Reshaping a minibinder against 7-cyano-7-deazaguanine reductase

The binder covers an exposed strand and a neighboring helix on NADPH-dependent 7-cyano-7-deazaguanine reductase from Prochlorococcus marinus. All structures and changes in binding described here are computed predictions, not measurements.

Target sequence: MSTAKLDDSTQRPLYGERIIKESKIICFENPNKKRIYEISIDLPEFTCKCPFSGYPDFAKLNIIYQPNLRVYELKSLKLYINNFRDIKISHEEVVNRIMDDLLSAGSPHWIHLNASFNPRGNVSMQLDIFSGQKKN

Starting binder, 79 residues: GNDENTIRRLRVKLANKEMFDKYKRAIEDHIEEYLRDKEKYGITAVELRKDDKGEYWLIIYKYGRGSLEDFYDDLSQLL

This is the structural model for those sequences.
Amino acid sequence: MSTAKLDDSTQRPLYGERIIKESKIICFENPNKKRIYEISIDLPEFTCKCPFSGYPDFAKLNIIYQPNLRVYELKSLKLYINNFRDIKISHEEVVNRIMDDLLSAGSPHWIHLNASFNPRGNVSMQLDIFSGQKKN
Amino acid sequence: GNDENTIRRLRVKLANKEMFDKYKRAIEDHIEEYLRDKEKYGITAVELRKDDKGEYWLIIYKYGRGSLEDFYDDLSQLL
């Protein structure tokens, strides 16, 4: 019975939806564990939804980190980020959640997450989170 | 980790000097209250700065609990 329909009362997401919503940040082994270096990742089209209006909120994300044992796999990171597209969440909460997930997955020596939110009126905002101890 | 090794910073580029001076006055009038009430906001420092390009900035730091955006919003209501 390998192809049974999913018609039970505890509905599961469709295959595509499950992959998107369950996307996790994958890492591979740092090939240069004895070196101290920085990796910069730009994610210029971050989107989530305003928790009050439900309208899209747009931001540019930048991640700079010093890898320890692991390096983030970029395709998985992009899929993970796209997961927020339909989520109602505040800017501060979503950036903190992303940082928590980055720390959990990659355990870098040091990491900086910057989020630049699109201006509203004449005001623009950036949120920065720094974690860890920078190595020299 | 927890709050020990994590710094959170909100940088707000203000529209002009008039708004900068209003925020400066509001901070000067209320900063002791804000820093004393660590449970409500968790603010550790506030900076008002003009950069080399002449832009005006409000910069808010925290290590503790609370919301930087809620603090900024509450501060804005005092203007």

The binder's first strand pairs backbone to backbone with target Ser124, Gln126, Asp128 and Phe130, while its third helix meets target Glu92 and Met125. Every replacement is in the binder, and each variant is built on and compared with the best design so far.

In silico, Ile7Leu/Glu69Met/Ser76Ala should greatly raise affinity. In the third helix, Glu69 sits close to the like charge of target Glu92. Methionine removes that charge, keeps the backbone hydrogen bond and adds packing against target Met125. Leu7 preserves the contacts with target Phe130, and position 76 has no steady partner. Relief of repulsion is a plausible cause, though no replacement is isolated. All three carry forward.

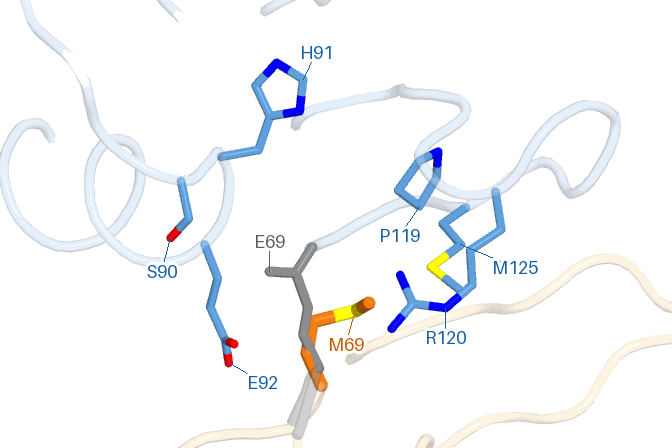
Glu69Met, with the old side chain gray, the new one orange, and target residues, including Glu92 and Met125, blue. Throughout, dashed lines are the polar contacts of just the one model drawn; the description keeps to bonds found in a majority of the models.

The predicted affinity class for Val12Phe/Asp73Trp is severely compromised. On the first strand, Phe12 reaches target Val123 as well as Met125, but Trp73 gives up a salt bridge to target Arg120. Binder Met69 and Tyr72 also lose their packing against Met125, which suggests that the added bulk unsettles the third helix.

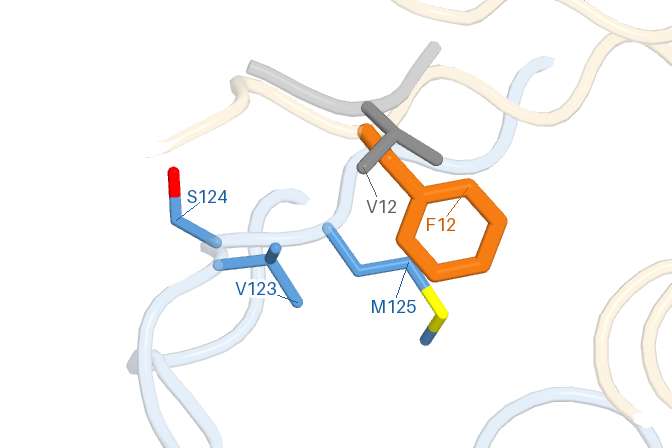
Val12Phe beside target Val123, Ser124 and Met125.

Binding-wise, the Val12Thr/Leu68Tyr variant is predicted to be greatly impaired. Val12 normally rests against target Met125, and the backbone of Leu68 bonds to target Glu92. The variant cannot be placed reliably, so its contacts are unknown. Added polarity at position 12 or added bulk at 68 could be responsible.

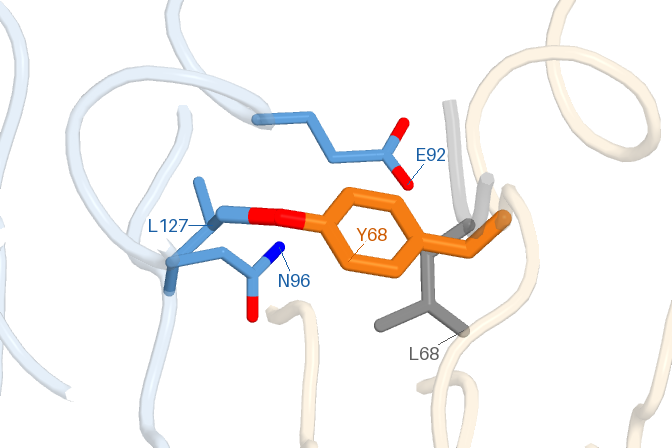
Leu68Tyr with target Glu92, Asn96 and Leu127.

The modeled complex suggests that Thr6Met/Arg8His leaves binding about the same. Where Thr6 only grazes the target, methionine lies against its Met99, Leu103 and Ile129. His8 still touches Ile129 but lacks arginine's hydrogen bond to target Asn96. Gains and losses may cancel, and neither replacement is kept.

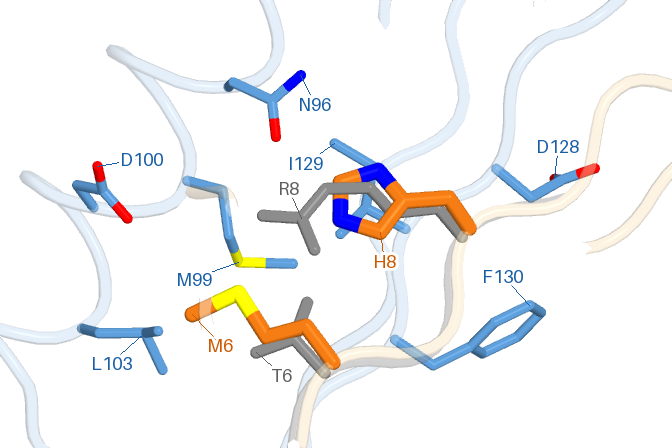
Thr6Met/Arg8His near target Asn96, Met99, Leu103 and Ile129.

The takeaway for Arg9His/Arg11Gln is that predicted binding deteriorates sharply. Both first-strand arginines form salt bridges with target Asp128, and no dependable complex emerges for the variant. Glutamine is neutral and histidine mostly so, making lost charge pairing a likely explanation.

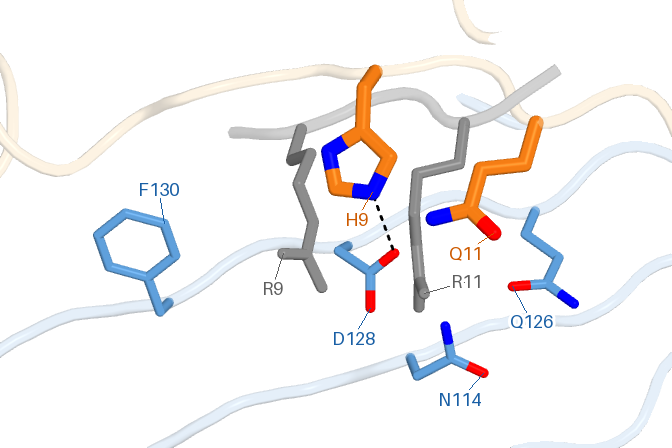
Arg9His/Arg11Gln facing target Gln126, Asp128 and Phe130.

Modeling suggests that, with Thr6Val/Leu7Tyr/Arg11His, the binder loses much of its affinity. The pose changes: the backbone of position 7 pairs with target Asp128 instead of Phe130, and that of position 11 with target Ser124 instead of Gln126. Val6 now meets target Val95 and Leu127. The strand appears to slip by two residues, perhaps partly because Arg11 no longer anchors it.

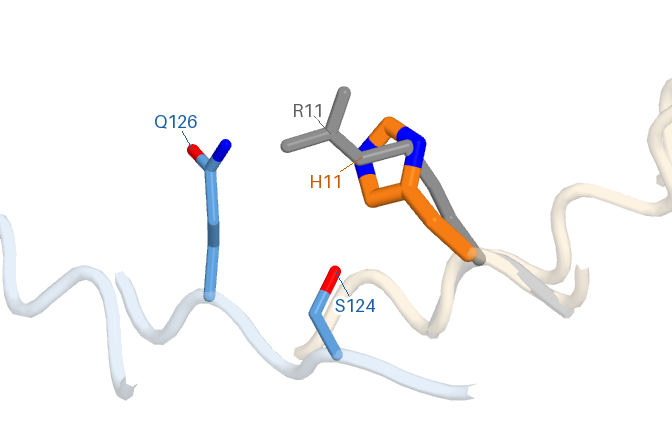
Arg11His near target Ser124 and Gln126, with the old binder laid onto the new pose.

In silico, Asn2Lys/Tyr72Met should lower affinity. The Tyr72 ring lies against target Met125, which methionine only brushes, and Lys2 loses faint loop contacts with target Asp100 and Leu103. Binder Leu10 also parts from Met125. An aromatic face may cover this patch better than a flexible chain does.

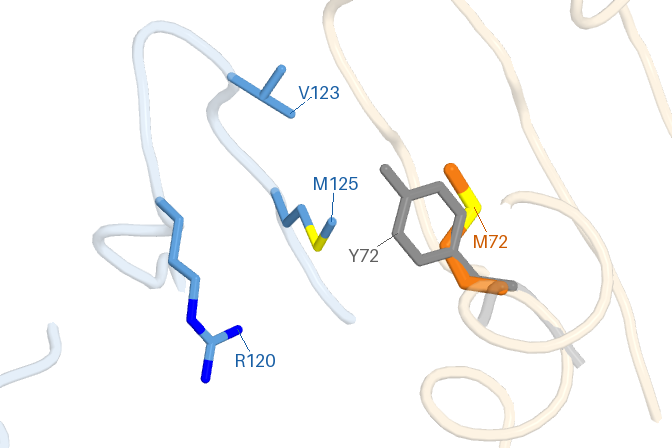
Tyr72Met beside target Arg120, Val123 and Met125.

For Leu35Glu/Ser67Gly, the predicted affinity class is improved. In the loop before the third helix, serine's hydrogen bond to target Glu92 gives way to backbone bonds from Gly67 and Gly66. Glycine's flexibility may let the loop wrap around the carboxylate. Position 35, in the second helix, makes no steady target contact. Both replacements carry forward.

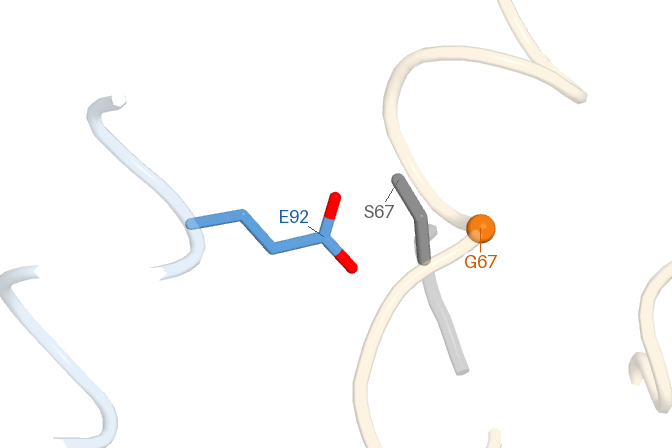
Ser67Gly next to target Glu92.

In predicted binding, the Gly1Phe/Asn5His variant is essentially unchanged. Phe1 turns a glancing contact into packing against target Asp100, Leu103 and Ser104, and His5 gains a backbone bond with target Gly132. Binder Leu10, however, loses touch with target Leu127. Extra contacts in a terminal loop need not bring a net gain, and the variant is set aside.

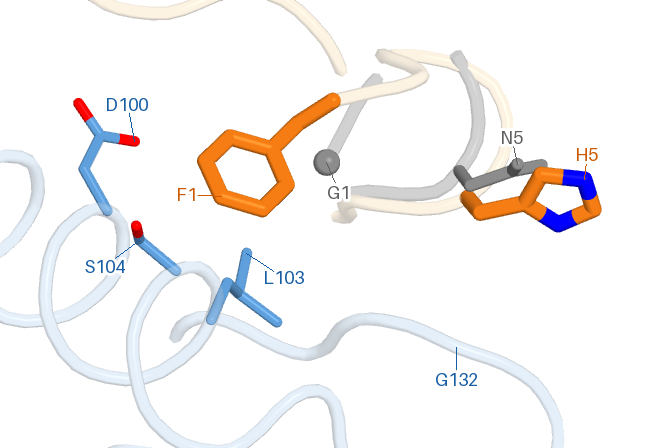
Gly1Phe/Asn5His with target Asp100, Leu103, Ser104 and Gly132.

The modeled complex suggests that Arg11Tyr/Gly67Lys greatly loosens binding relative to the best design so far. With no trustworthy pose, only the old contacts offer clues. Tyrosine cannot reproduce the salt bridge to target Asp128, and lysine may distort the loop around target Glu92 despite its complementary charge.

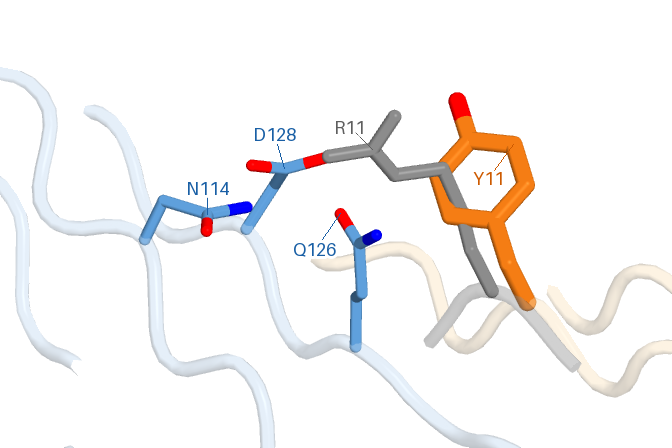
Arg11Tyr with target Asn114, Gln126 and Asp128.

For Arg11Asn/Leu68Ala, the takeaway is that computed binding deteriorates. Asn11 keeps the backbone pairing with target Gln126 and hydrogen bonds to target Asp128, but the salt bridge and the side-chain contacts with Gln126 disappear. Ala68 retains its backbone bond to target Glu92 without leucine's packing. Either shortened side chain could account for the loss.

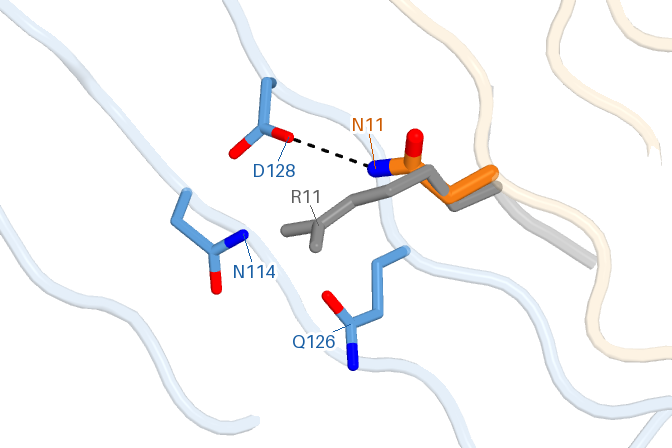
Arg11Asn facing target Asn114, Gln126 and Asp128.

Modeling suggests that, with Glu35Leu/Ala45Glu, the binder roughly retains its affinity. Neither position 35 nor position 45, on the second strand, steadily touches the target before or after. Restoring Leu35 at no evident cost hints that Ser67Gly drives the earlier gain, though Ala45Glu clouds the comparison. The variant is not kept.

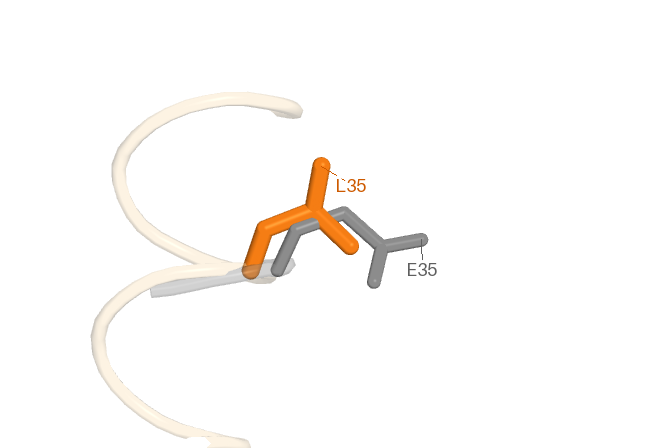
Glu35Leu, with no target residue close enough to draw.

In silico, Lys62Ser/Arg65Lys should leave affinity about where it is. Like arginine, Lys65 reaches from its loop to lie against target Asn96 and form a salt bridge with target Asp100. Position 62, on the third strand, has no lasting target contact in either form. The best design so far stays as it is.

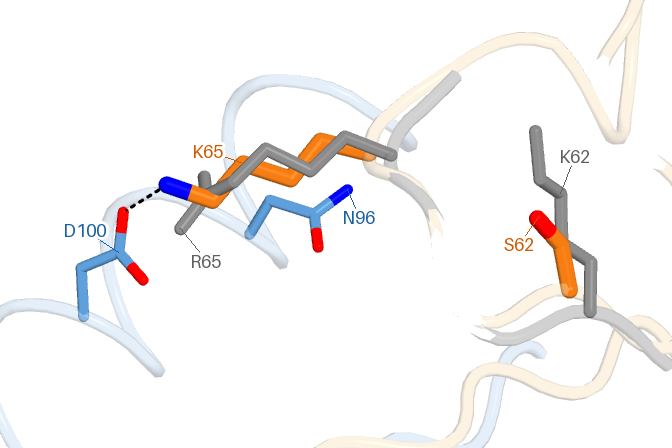
Lys62Ser/Arg65Lys with target Asn96 and Asp100.

Predicted affinity for Leu10Trp/Leu68Arg is severely compromised. Leu10 normally nestles against target Met125 and Leu127, and Leu68 against target Glu92. The variant finds no reliable placement. Both new side chains are larger, so crowding may outweigh any attraction between arginine and Glu92.

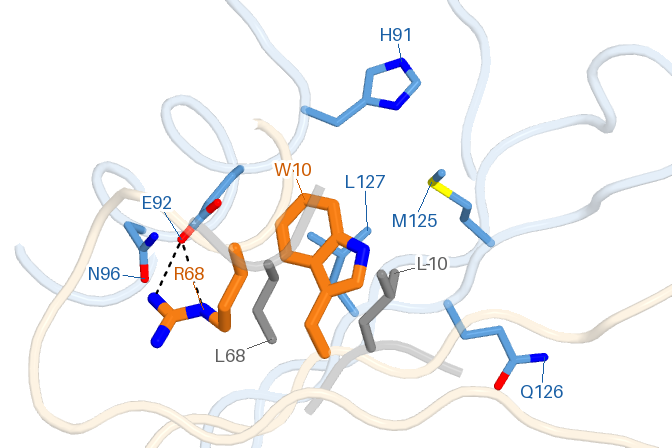
Leu10Trp/Leu68Arg among target Glu92, Asn96, Met125 and Leu127.

Binding-wise, the Glu32Asp/Arg65Lys variant is predicted to be improved. Lys65 again preserves the contacts with target Asn96 and Asp100, while position 32, in the second helix, has no steady partner on the target. The contacts do not explain the gain, and Arg65Lys brings none when paired with Lys62Ser. Both Asp32 and Lys65 carry forward.

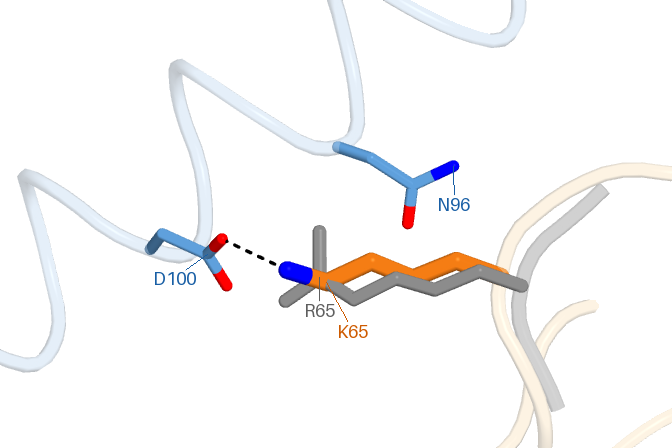
Arg65Lys beside target Asn96 and Asp100.

The modeled complex suggests that Glu39Arg/Thr44Asn makes little difference to binding. These positions, in the second helix and second strand, form no persistent target contacts before or after. Elsewhere, binder Met69 gains packing against target Phe117 and Pro119, while binder Lys13 loses it against target Ser124. Neither replacement is kept.

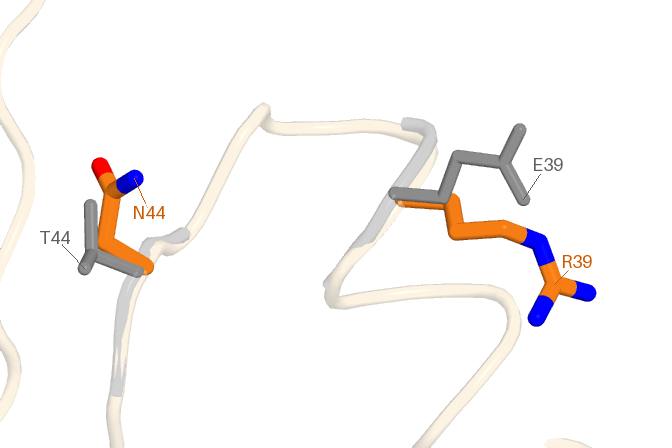
Glu39Arg/Thr44Asn, with no target residue near enough to show.

The best design overall carries Ile7Leu/Glu32Asp/Leu35Glu/Arg65Lys/Ser67Gly/Glu69Met/Ser76Ala. It is predicted to bind far better than the start, with a confidently modeled interface.

Final sequence: GNDENTLRRLRVKLANKEMFDKYKRAIEDHIDEYERDKEKYGITAVELRKDDKGEYWLIIYKYGKGGLMDFYDDLAQLL

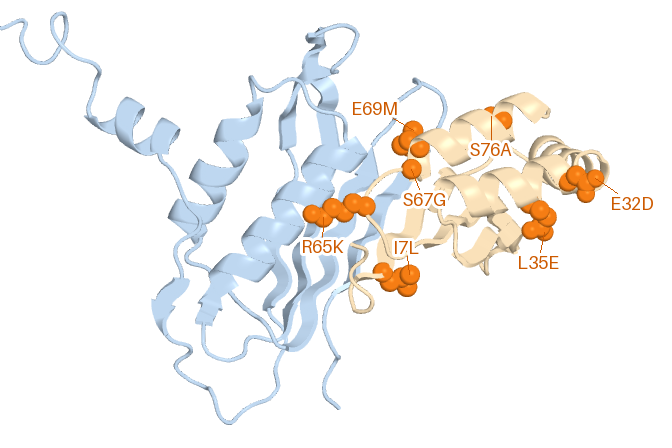
The whole final complex, with the target pale blue, the binder pale orange, and side chains that differ from the start as orange spheres.

Against this target, the predictions favor a binder strand whose positions 7, 9, 11 and 13 pair with the target's backbone, with arginines at 9 and 11 facing target Asp128. Around target Met125, they favor moderately sized hydrophobic side chains at binder positions 10, 12 and 69 and an aromatic ring at 72. Target Glu92 appears best served by backbone hydrogen bonds from binder positions 66 to 69, with glycine at 67, and target Asp100 by a positive side chain at 65.

Because the replacements come in groups, the cautions are inferences. The predictions disfavor a negative charge at binder position 69, giving up Arg11, and bulkier side chains at 10, 12, 68 or 73. They also favor leaving Val12 and Leu68 alone, since variants with a polar residue at 12 or a smaller one at 68 fare worse too.